Interviewer: What is the target?

Designer: An HTH-like domain-containing protein from Streptomyces, possibly just one domain of it.

Interviewer: And the site?

Designer: A largely basic patch, where a loop runs between helical stretches. Our binder is an antibody Fv.

Interviewer: The target sequence is MTAVYAFIEAEKTTPTVALLCRLLKVARSSFYAWRSGAKARAERKAADDALAHEITVLHIASRHTYGVPRIHAELRRLGHRVNRKRVERVMRERGIAGVTRRRRRV

The starting design is VH: EVQLVESGGDLVKPGGSLKLSCAASGFTFSSYFMSWVRQTPDKRLEWVATIAHNGKYSYYPDSVKGRFTISRDNAKNTLYLQMSSLKSEDSAMYYCAREAKDDSSEFEYWGQGTLVTVSA VL: DIVMTQSPSSLTVTAGEKVTMSCTSSQSLYDKYYNRYYLTWYQQKPGQPPKVLIYWASTRHSGVPDRFTGSGSGTDFTLTISSVQAEDLAVYYCQNSDPDSLTFGGGTKLELK

In silico complex, binder last:
């Protein structure tokens, strides 16, 4: 469905959205909902990219030793509001790993 | 003891603007993330904004992003919420809240609230 | 966003009874690094702001009586009051207190007969 919506966005002029939706058998409301969601998706990606840059700086500063818990603690100290799951995902997607990962019992 | 005192709530028309204040005392204000949480007339609670202890980062849900601005003055121990483009769904009791430091973001202390009413 | 669902919406009980209320999240609230759940319970008495009762799903906040017990795991959480007192009349809210996603349940109103 995403590819269909992207095609409609690329080919549309004002009079053709209704026609393209009819020909491709999608609701116009579904297309406009998809289009409005694109801004939110772009904003989330930009936020993750900015977080990845901060993580990279912290990782380099640790001489490549900090894993998720230490990176997360430093991000919080600097004022970032982020959970450990998001830090782990961004680190994994960018191939960033620490030398030691410490488990905490509290 | 921790005290948070909100002020600035008022009756405003849709599209209007309003600035809320929260005076903090009894703790080291500059050490804590601070938040605004609102309670709508149907008693639902909704997080509105958070600002980092150092004032460098601010966070908002999509419902208020672009319309509301959280700020703080650590020298005056004061938290602010600038609201613009107000809508009827923004009508609520607005609470100032101190966020816990323990890696969980619960709202540990709350003020008494200030009432914002948006109606034509 | 993580949706928090509380049930029931209201309870009417007799003083001294045991009450149980539930909170369900649309996604796990587990933090594997601390082996804990991002679940907070608040009490809001009439005319007052909310007050923290329990955080990390089961840890009582300072000054909270022993009759309040939080439990649960994963997506299913319970607040239990072992013997309801008159001062416990309030609305109880659960909250996902994960730093990335702060959402509240709709509340459970506790009333006495």
């Amino acid at each position: 469905m995403t590819a269909v919506y992207a095609f409609i966005e690329a080919e549309k002029t004002t009079p053709t959205v209704a026609l393209l939706c009819r020909l491709l058998k999608v609701a116009r409301s579904s297309f406009y909902a998809w289009r409005s969601g694109a801004k939110a998706r772009a904003e989330r990606k930009a936020a993750d990219d900015a977080l990845a840059h901060e993580i990279t700086v912290l990782h380099i500063a640790s001489r490549h030793t900090y894993g998720v818990p230490r990176i997360h603690a430093e991000l919080r100290r600097l004022g970032h509001r982020v959970n450990r799951k998001r830090v782990e995902r961004v680190m994994r997607e960018r191939g960033i790993a620490g030398v030691t990962r410490r488990r905490r019992r509290v | 003891e921790v005290q948070l005192v909100e002020s600035g709530g008022d009756l405003v028309k849709p599209g209007g603007s309003l600035k809320l204040s929260c005076a903090a005392s009894g703790f080291t204000f500059s050490s804590y993330f601070m938040s605004w949480v609102r309670q709508t007339p149907d008693k639902r609670l909704e997080w509105v904004a958070t600002i980092a202890h150092n004032g460098k980062y601010s966070y908002y849900p999509d419902s208020v992003k672009g319309r509301f601005t959280i700020s703080r003055d650590n020298a005056k121990n004061t938290l602010y919420l600038q609201m613009s483009s107000l809508k009827s769904e923004d009508s609520a009791m607005y609470y100032c809240a101190r966020e816990a430091k323990d890696d969980s973001s619960e709202f540990e202390y709350w003020g008494q609230g200030t009432l914002v009413t948006v109606s034509a | 966003d993580i949706v928090m669902t509380q049930s029931p919406s209201s309870l009417t009980v007799t003083a001294g009874e045991k009450v149980t209320m539930s909170c369900t999240s649309s996604q796990s609230l587990y933090d594997k690094y601390y082996n804990r759940y991002y679940l907070t319970w608040y009490q809001q008495k009439p005319g007052q702001p909310p007050k923290v009762l329990i955080y990390w799903a089961s840890t009582r906040h300072s000054g909270v009586p022993d009759r309040f017990t939080g439990s649960g795991s994963g997506t299913d959480f319970t607040l239990t009051i072992s013997s309801v007192q008159a001062e416990d009349l309030a609305v109880y809210y659960c909250q996902n207190s994960d730093p990335d996603s702060l959402t509240f349940g709709g509340g459970t109103k506790l009333e006495l007969k």

How do they meet?

Designer: Numbering is sequential along each chain; binder residues are marked heavy or light, and the rest are the target's. The heavy chain covers loop residues G79 to R81, while the light chain takes V82, N83 and helical residues including R84, R86 and E88. All structures and binding effects here are computed estimates that experiments would have to confirm.

Interviewer: Take each mutant against the working design, the best so far. Does heavy E99→Y improve binding, or is it a liability?

Designer: It's a predicted liability. Heavy E99, in CDR-H3, forms a salt bridge with R81. Tyrosine is bulkier and uncharged, and the mutant has no reliable placement on the target, suggesting that the charge pairing matters.

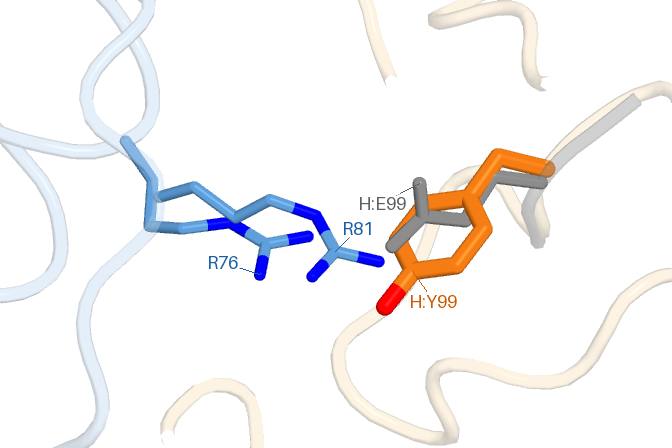
Heavy E99→Y overlaid on the earlier pose near R76 and R81, with the old side chain gray, the new one orange and target residues blue. Dashes in these pictures mark polar contacts in a single prediction; only those that persist from model to model count as bonds in the text.

Interviewer: After heavy F33→I/light D31→N, how well does the antibody bind?

Designer: Less well, by prediction, and its position becomes uncertain. Heavy F33 in CDR-H1 lies against G79 and R81, and light D31 in CDR-L1 pairs with R84. An aromatic face and a negative charge disappear together, so either could be responsible.

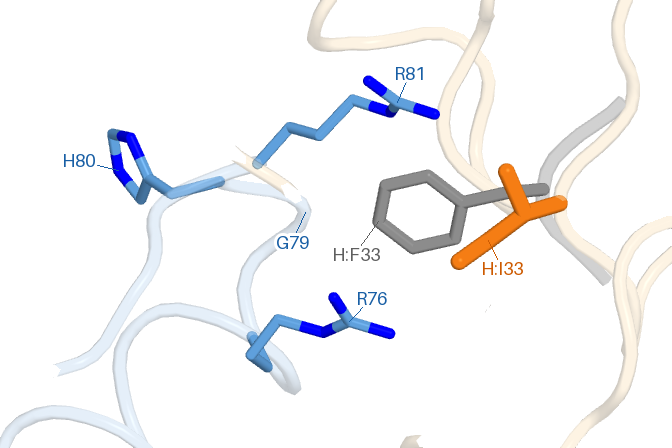
Heavy F33→I overlaid on the earlier pose, with R76, G79, H80 and R81.

Interviewer: Might heavy T50→M/light S28→D make it a weaker binder?

Designer: Yes, weaker in the model, with no dependable pose. Heavy T50 in CDR-H2 rests against R81, whereas light S28 in CDR-L1 has no lasting contact. The longer methionine may crowd R81, but the two substitutions can't be separated.

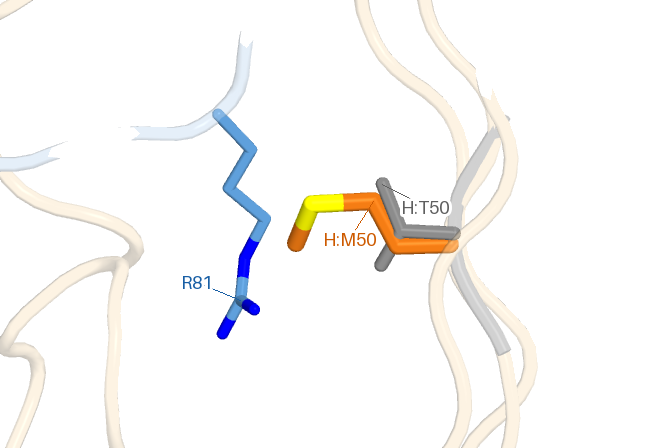
Heavy T50→M beside R81.

Interviewer: What consequence does heavy Y59→R have?

Designer: Predicted binding weakens. This CDR-H2 tyrosine hydrogen-bonds to the backbone of G79 and R81 and leans on H80 and R81. Arginine replaces the ring with a positive charge beside a basic loop, and the mutant can't be placed with confidence.

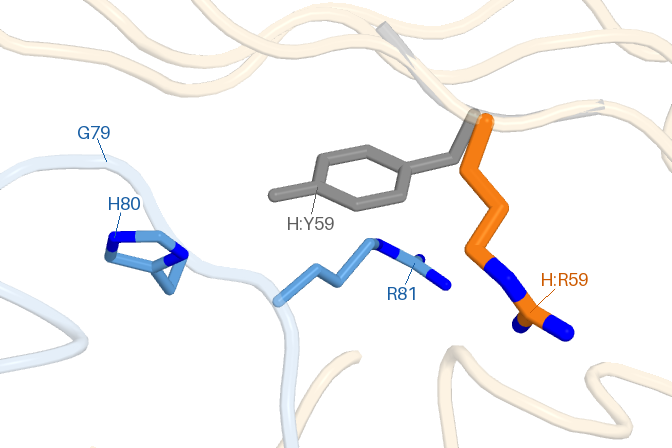
Heavy Y59→R overlaid on the earlier pose, with G79, H80 and R81.

Interviewer: Is heavy Y59→I an improvement or a liability?

Designer: A predicted liability, again without a trustworthy pose. Isoleucine is uncharged, so repulsion can't explain both results. Both replacements lack tyrosine's flat ring and hydroxyl, which are probably what this loop needs.

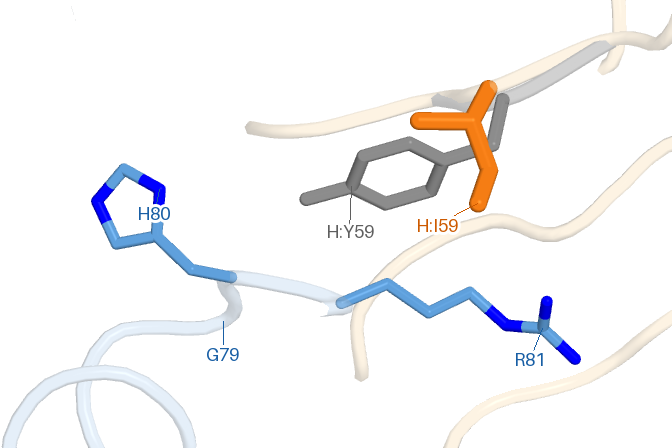
Heavy Y59→I overlaid on the earlier pose, with G79, H80 and R81.

Interviewer: How well does it bind after light S28→G?

Designer: Probably about as well as before. Neither serine nor glycine holds on to the target. Elsewhere, heavy H53 settles against R77 and light Y33 hydrogen-bonds to E88, without evident benefit. We keep the starting design.

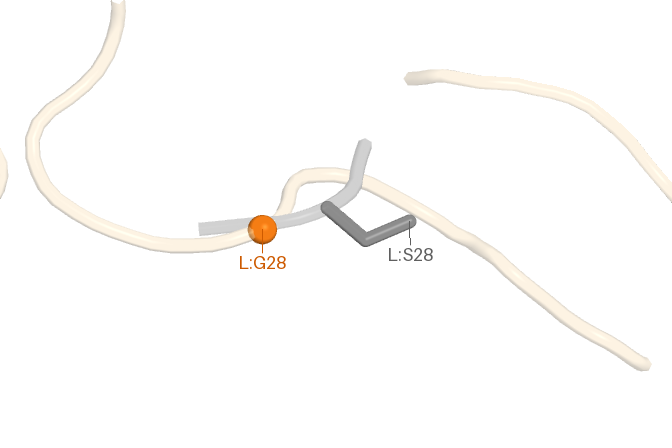
Light S28→G, with no target residue close enough to draw.

Interviewer: Would heavy F33→Y make it weaker?

Designer: Not weaker, just equivalent in the prediction. Tyrosine keeps the ring against G79 and R81 and adds hydrogen bonds to the backbone of R76 and G79; light Y33 also bonds to E88. New hydrogen bonds may only repay the cost of displacing water. Phenylalanine stays.

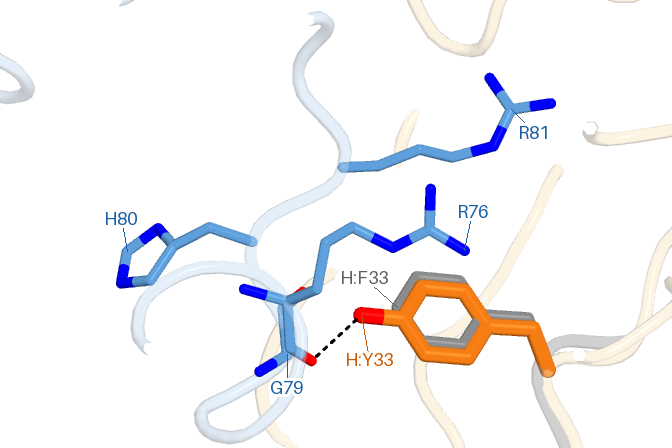
Heavy F33→Y with R76, G79, H80 and R81.

Interviewer: What does light D31→R do to binding?

Designer: It is expected to weaken it. The salt bridge partner of R84 becomes a like charge, and no convincing pose emerges. Together with the earlier asparagine-containing mutant, that suggests this position wants an acid.

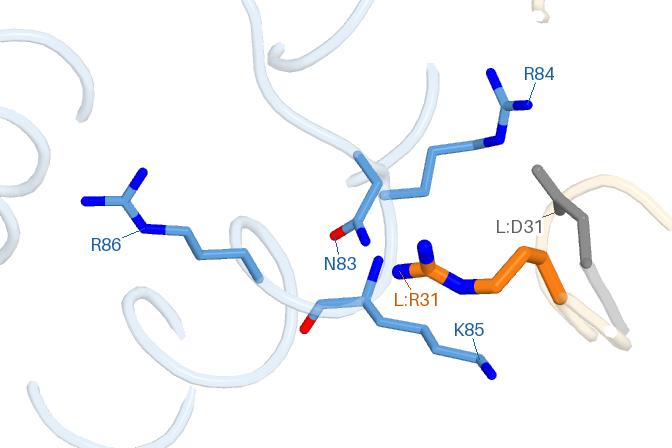
Light D31→R overlaid on the earlier pose, with N83, R84, K85 and R86.

Interviewer: Does light L102→D help or hurt?

Designer: It improves predicted binding greatly. Leucine, in CDR-L3, merely rests against R81; aspartate forms a salt bridge with it. Heavy F33 also gains contact with H80, heavy W47 with R81, and heavy H53 with R77. An arginine enclosed between the chains is probably better served by another acid than by a hydrophobic neighbor. This becomes the working design.

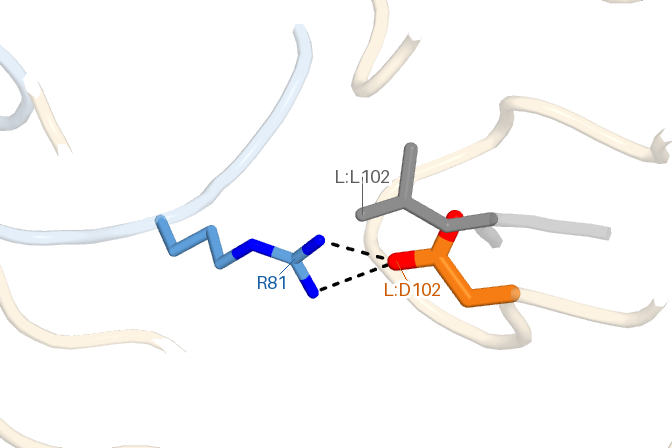
Light L102→D beside R81.

Interviewer: After light P99→D, how well does it bind?

Designer: Probably less well. This CDR-L3 proline sits against R81 and N83, and its backbone hydrogen-bonds to R81. Aspartate only grazes N83, and heavy Y59 loses contact with H80. Being near an arginine apparently isn't enough to make an acid useful.

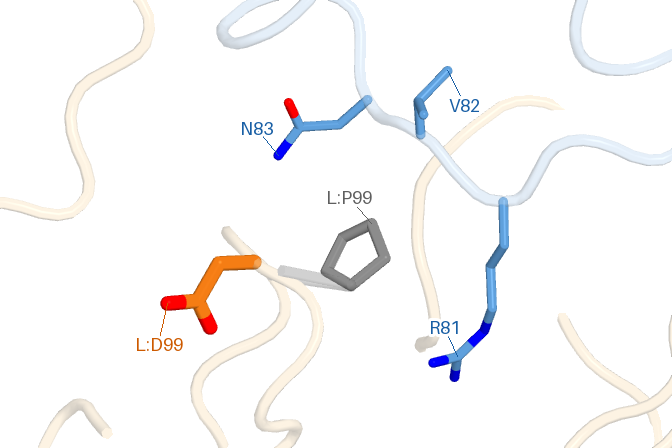
Light P99→D with R81, V82 and N83.

Interviewer: Could light Y38→W make it a weaker binder?

Designer: Yes, the model has it weaker. In the working design, this CDR-L1 tyrosine touches N83 and hydrogen-bonds to it. Tryptophan, larger and without the hydroxyl, loses that hold and just brushes R84. A new backbone hydrogen bond from light S28 to K85 evidently doesn't compensate.

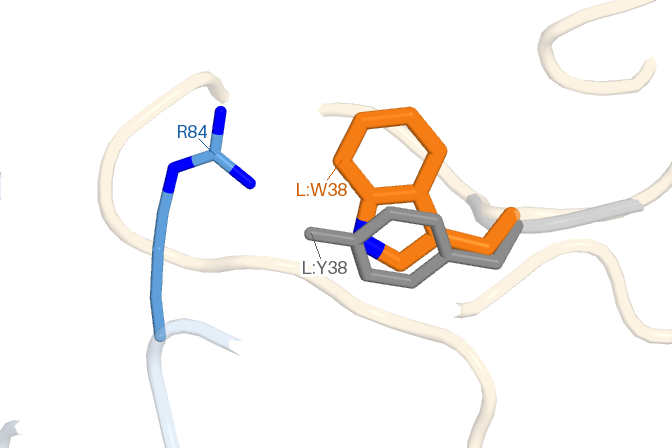
Light Y38→W near R84, with the old binder overlaid on the new pose.

Interviewer: What follows from light P99→G?

Designer: Weaker predicted binding. Glycine skims R81, V82 and N83 and loses the backbone hydrogen bond, although light S28 gains a bond to K85 and light Y38 one to R84. Since aspartate also fares worse, proline's ring probably both fills the space and holds CDR-L3 in shape.

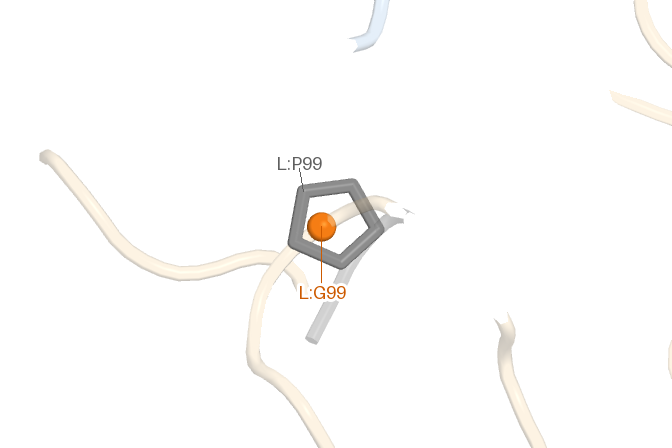
Light P99→G, with the old binder overlaid on the new pose and no target residue close enough to draw.

Interviewer: Is light D100→E a gain or a liability?

Designer: A predicted gain. In the working design, this CDR-L3 aspartate touches R86 and forms a salt bridge with it. Glutamate keeps that, and its extra carbon seems to let it lie along V82 and N83 and hydrogen-bond to the N83 backbone. Elsewhere, the heavy A100 backbone bonds to R76, and heavy D62 no longer sits by the like-charged E43, though light R36 comes close to R84. We carry the glutamate forward.

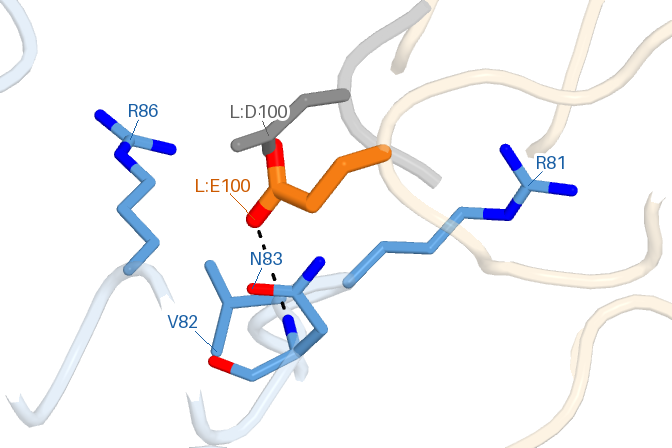
Light D100→E with R81, V82, N83 and R86.

Interviewer: How well does it bind with light Y33→H/light E100→P?

Designer: Far less well, the prediction says, and the pose is unresolved. Light Y33 in CDR-L1 covers V68, P69 and R84 and hydrogen-bonds to E88; histidine is smaller. Proline removes the charge that pairs with R86 and constrains the backbone. Either substitution, or both, could cause the drop.

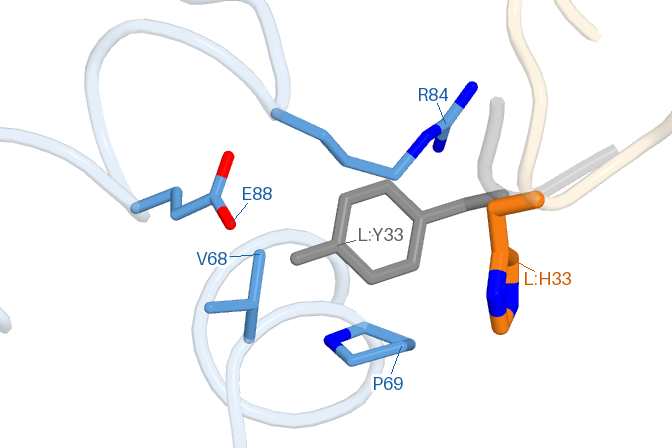
Light Y33→H overlaid on the earlier pose, with V68, P69, R84 and E88.

Interviewer: Does light S101→D make it weaker?

Designer: Yes, weaker as modelled, though neither residue at this CDR-L3 position makes a steady contact. Light D98 loses its hydrogen bond to N83, heavy A100 its bond to R76, and heavy D103 its contact with H72, while new bonds form to R76, R84 and K85. Another acid may disturb an already acidic loop, but the contacts don't settle it.

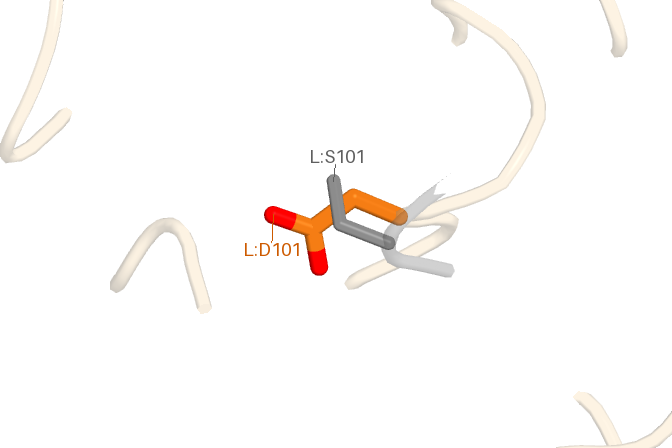
Light S101→D, with no target residue close enough to draw.

Interviewer: What consequence does light H61→Y have?

Designer: Essentially none for predicted binding. This CDR-L2 position stays off the target with either ring. The heavy A100 backbone bond to R76 disappears at no clear cost, and histidine stays.

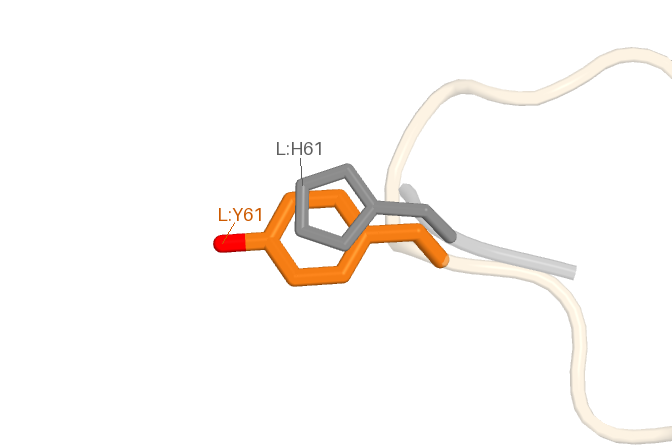
Light H61→Y, with no target residue close enough to draw.

Interviewer: Does heavy S58→A improve binding, or is it a liability?

Designer: Neither; it's computed to be neutral. Its CDR-H2 neighbors, heavy Y57 and Y59, touch the target, but neither serine nor alanine does so consistently. The heavy A100 bond again drops out, and the working design stands.

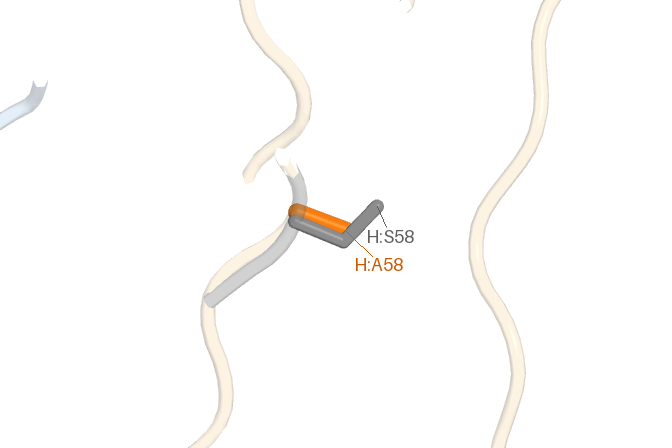
Heavy S58→A, with no target residue close enough to draw.

Interviewer: After heavy S105→Y/light R36→G, how well does it bind?

Designer: Probably better than before. In CDR-H3, serine scarcely reaches R81, whereas tyrosine hydrogen-bonds to H72 and lies against R76. In CDR-L1, glycine makes no contact but removes a positive charge near R84. R76 also gains a salt bridge with heavy E99 and bonds to the backbone of heavy K101 and D102, while heavy W47 leaves R81 and heavy D103 leaves H72. Both substitutions plausibly help, but neither is tested alone. We keep both.

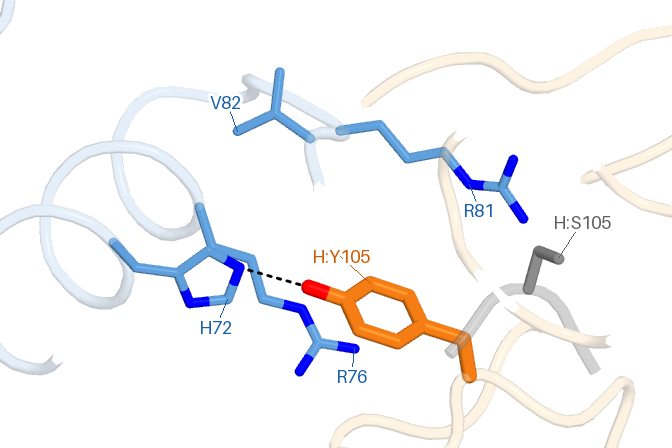
Heavy S105→Y with H72, R76, R81 and V82.

Interviewer: Which design is best overall?

Designer: That one, combining heavy S105→Y with light R36→G/D100→E/L102→D. It is predicted to bind far better than the start, with a confidently modelled interface.

Its sequence is VH: EVQLVESGGDLVKPGGSLKLSCAASGFTFSSYFMSWVRQTPDKRLEWVATIAHNGKYSYYPDSVKGRFTISRDNAKNTLYLQMSSLKSEDSAMYYCAREAKDDSYEFEYWGQGTLVTVSA VL: DIVMTQSPSSLTVTAGEKVTMSCTSSQSLYDKYYNGYYLTWYQQKPGQPPKVLIYWASTRHSGVPDRFTGSGSGTDFTLTISSVQAEDLAVYYCQNSDPESDTFGGGTKLELK

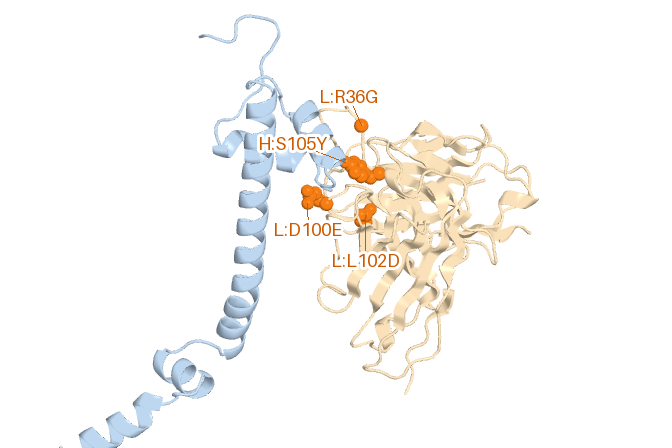
The final complex, with the target pale blue, the binder pale orange and side chains that differ from the start as orange spheres.

Interviewer: So what does this target want from a binder?

Designer: The predictions favor acids placed precisely against its arginines. R81 is central, paired with heavy E99 and light D102. R84 takes light D31 and heavy D103, R86 suits the longer glutamate at light 100, and heavy E99 also reaches R76.

Around those charges, they favor rings: tyrosine at heavy 59, phenylalanine or tyrosine at heavy 33, tyrosine at light 38, and proline at light 99. The best design also has light Y33 over V68 and P69, and heavy Y105 against H72 and R76, though evidence for those comes from paired substitutions.

They argue against positive charges facing this basic patch, against giving up established salt bridges or well-fitted rings, and against adding acids that find no partner, as at light 99 and 101. The mild substitutions tried away from the contact surface offer no predicted gain.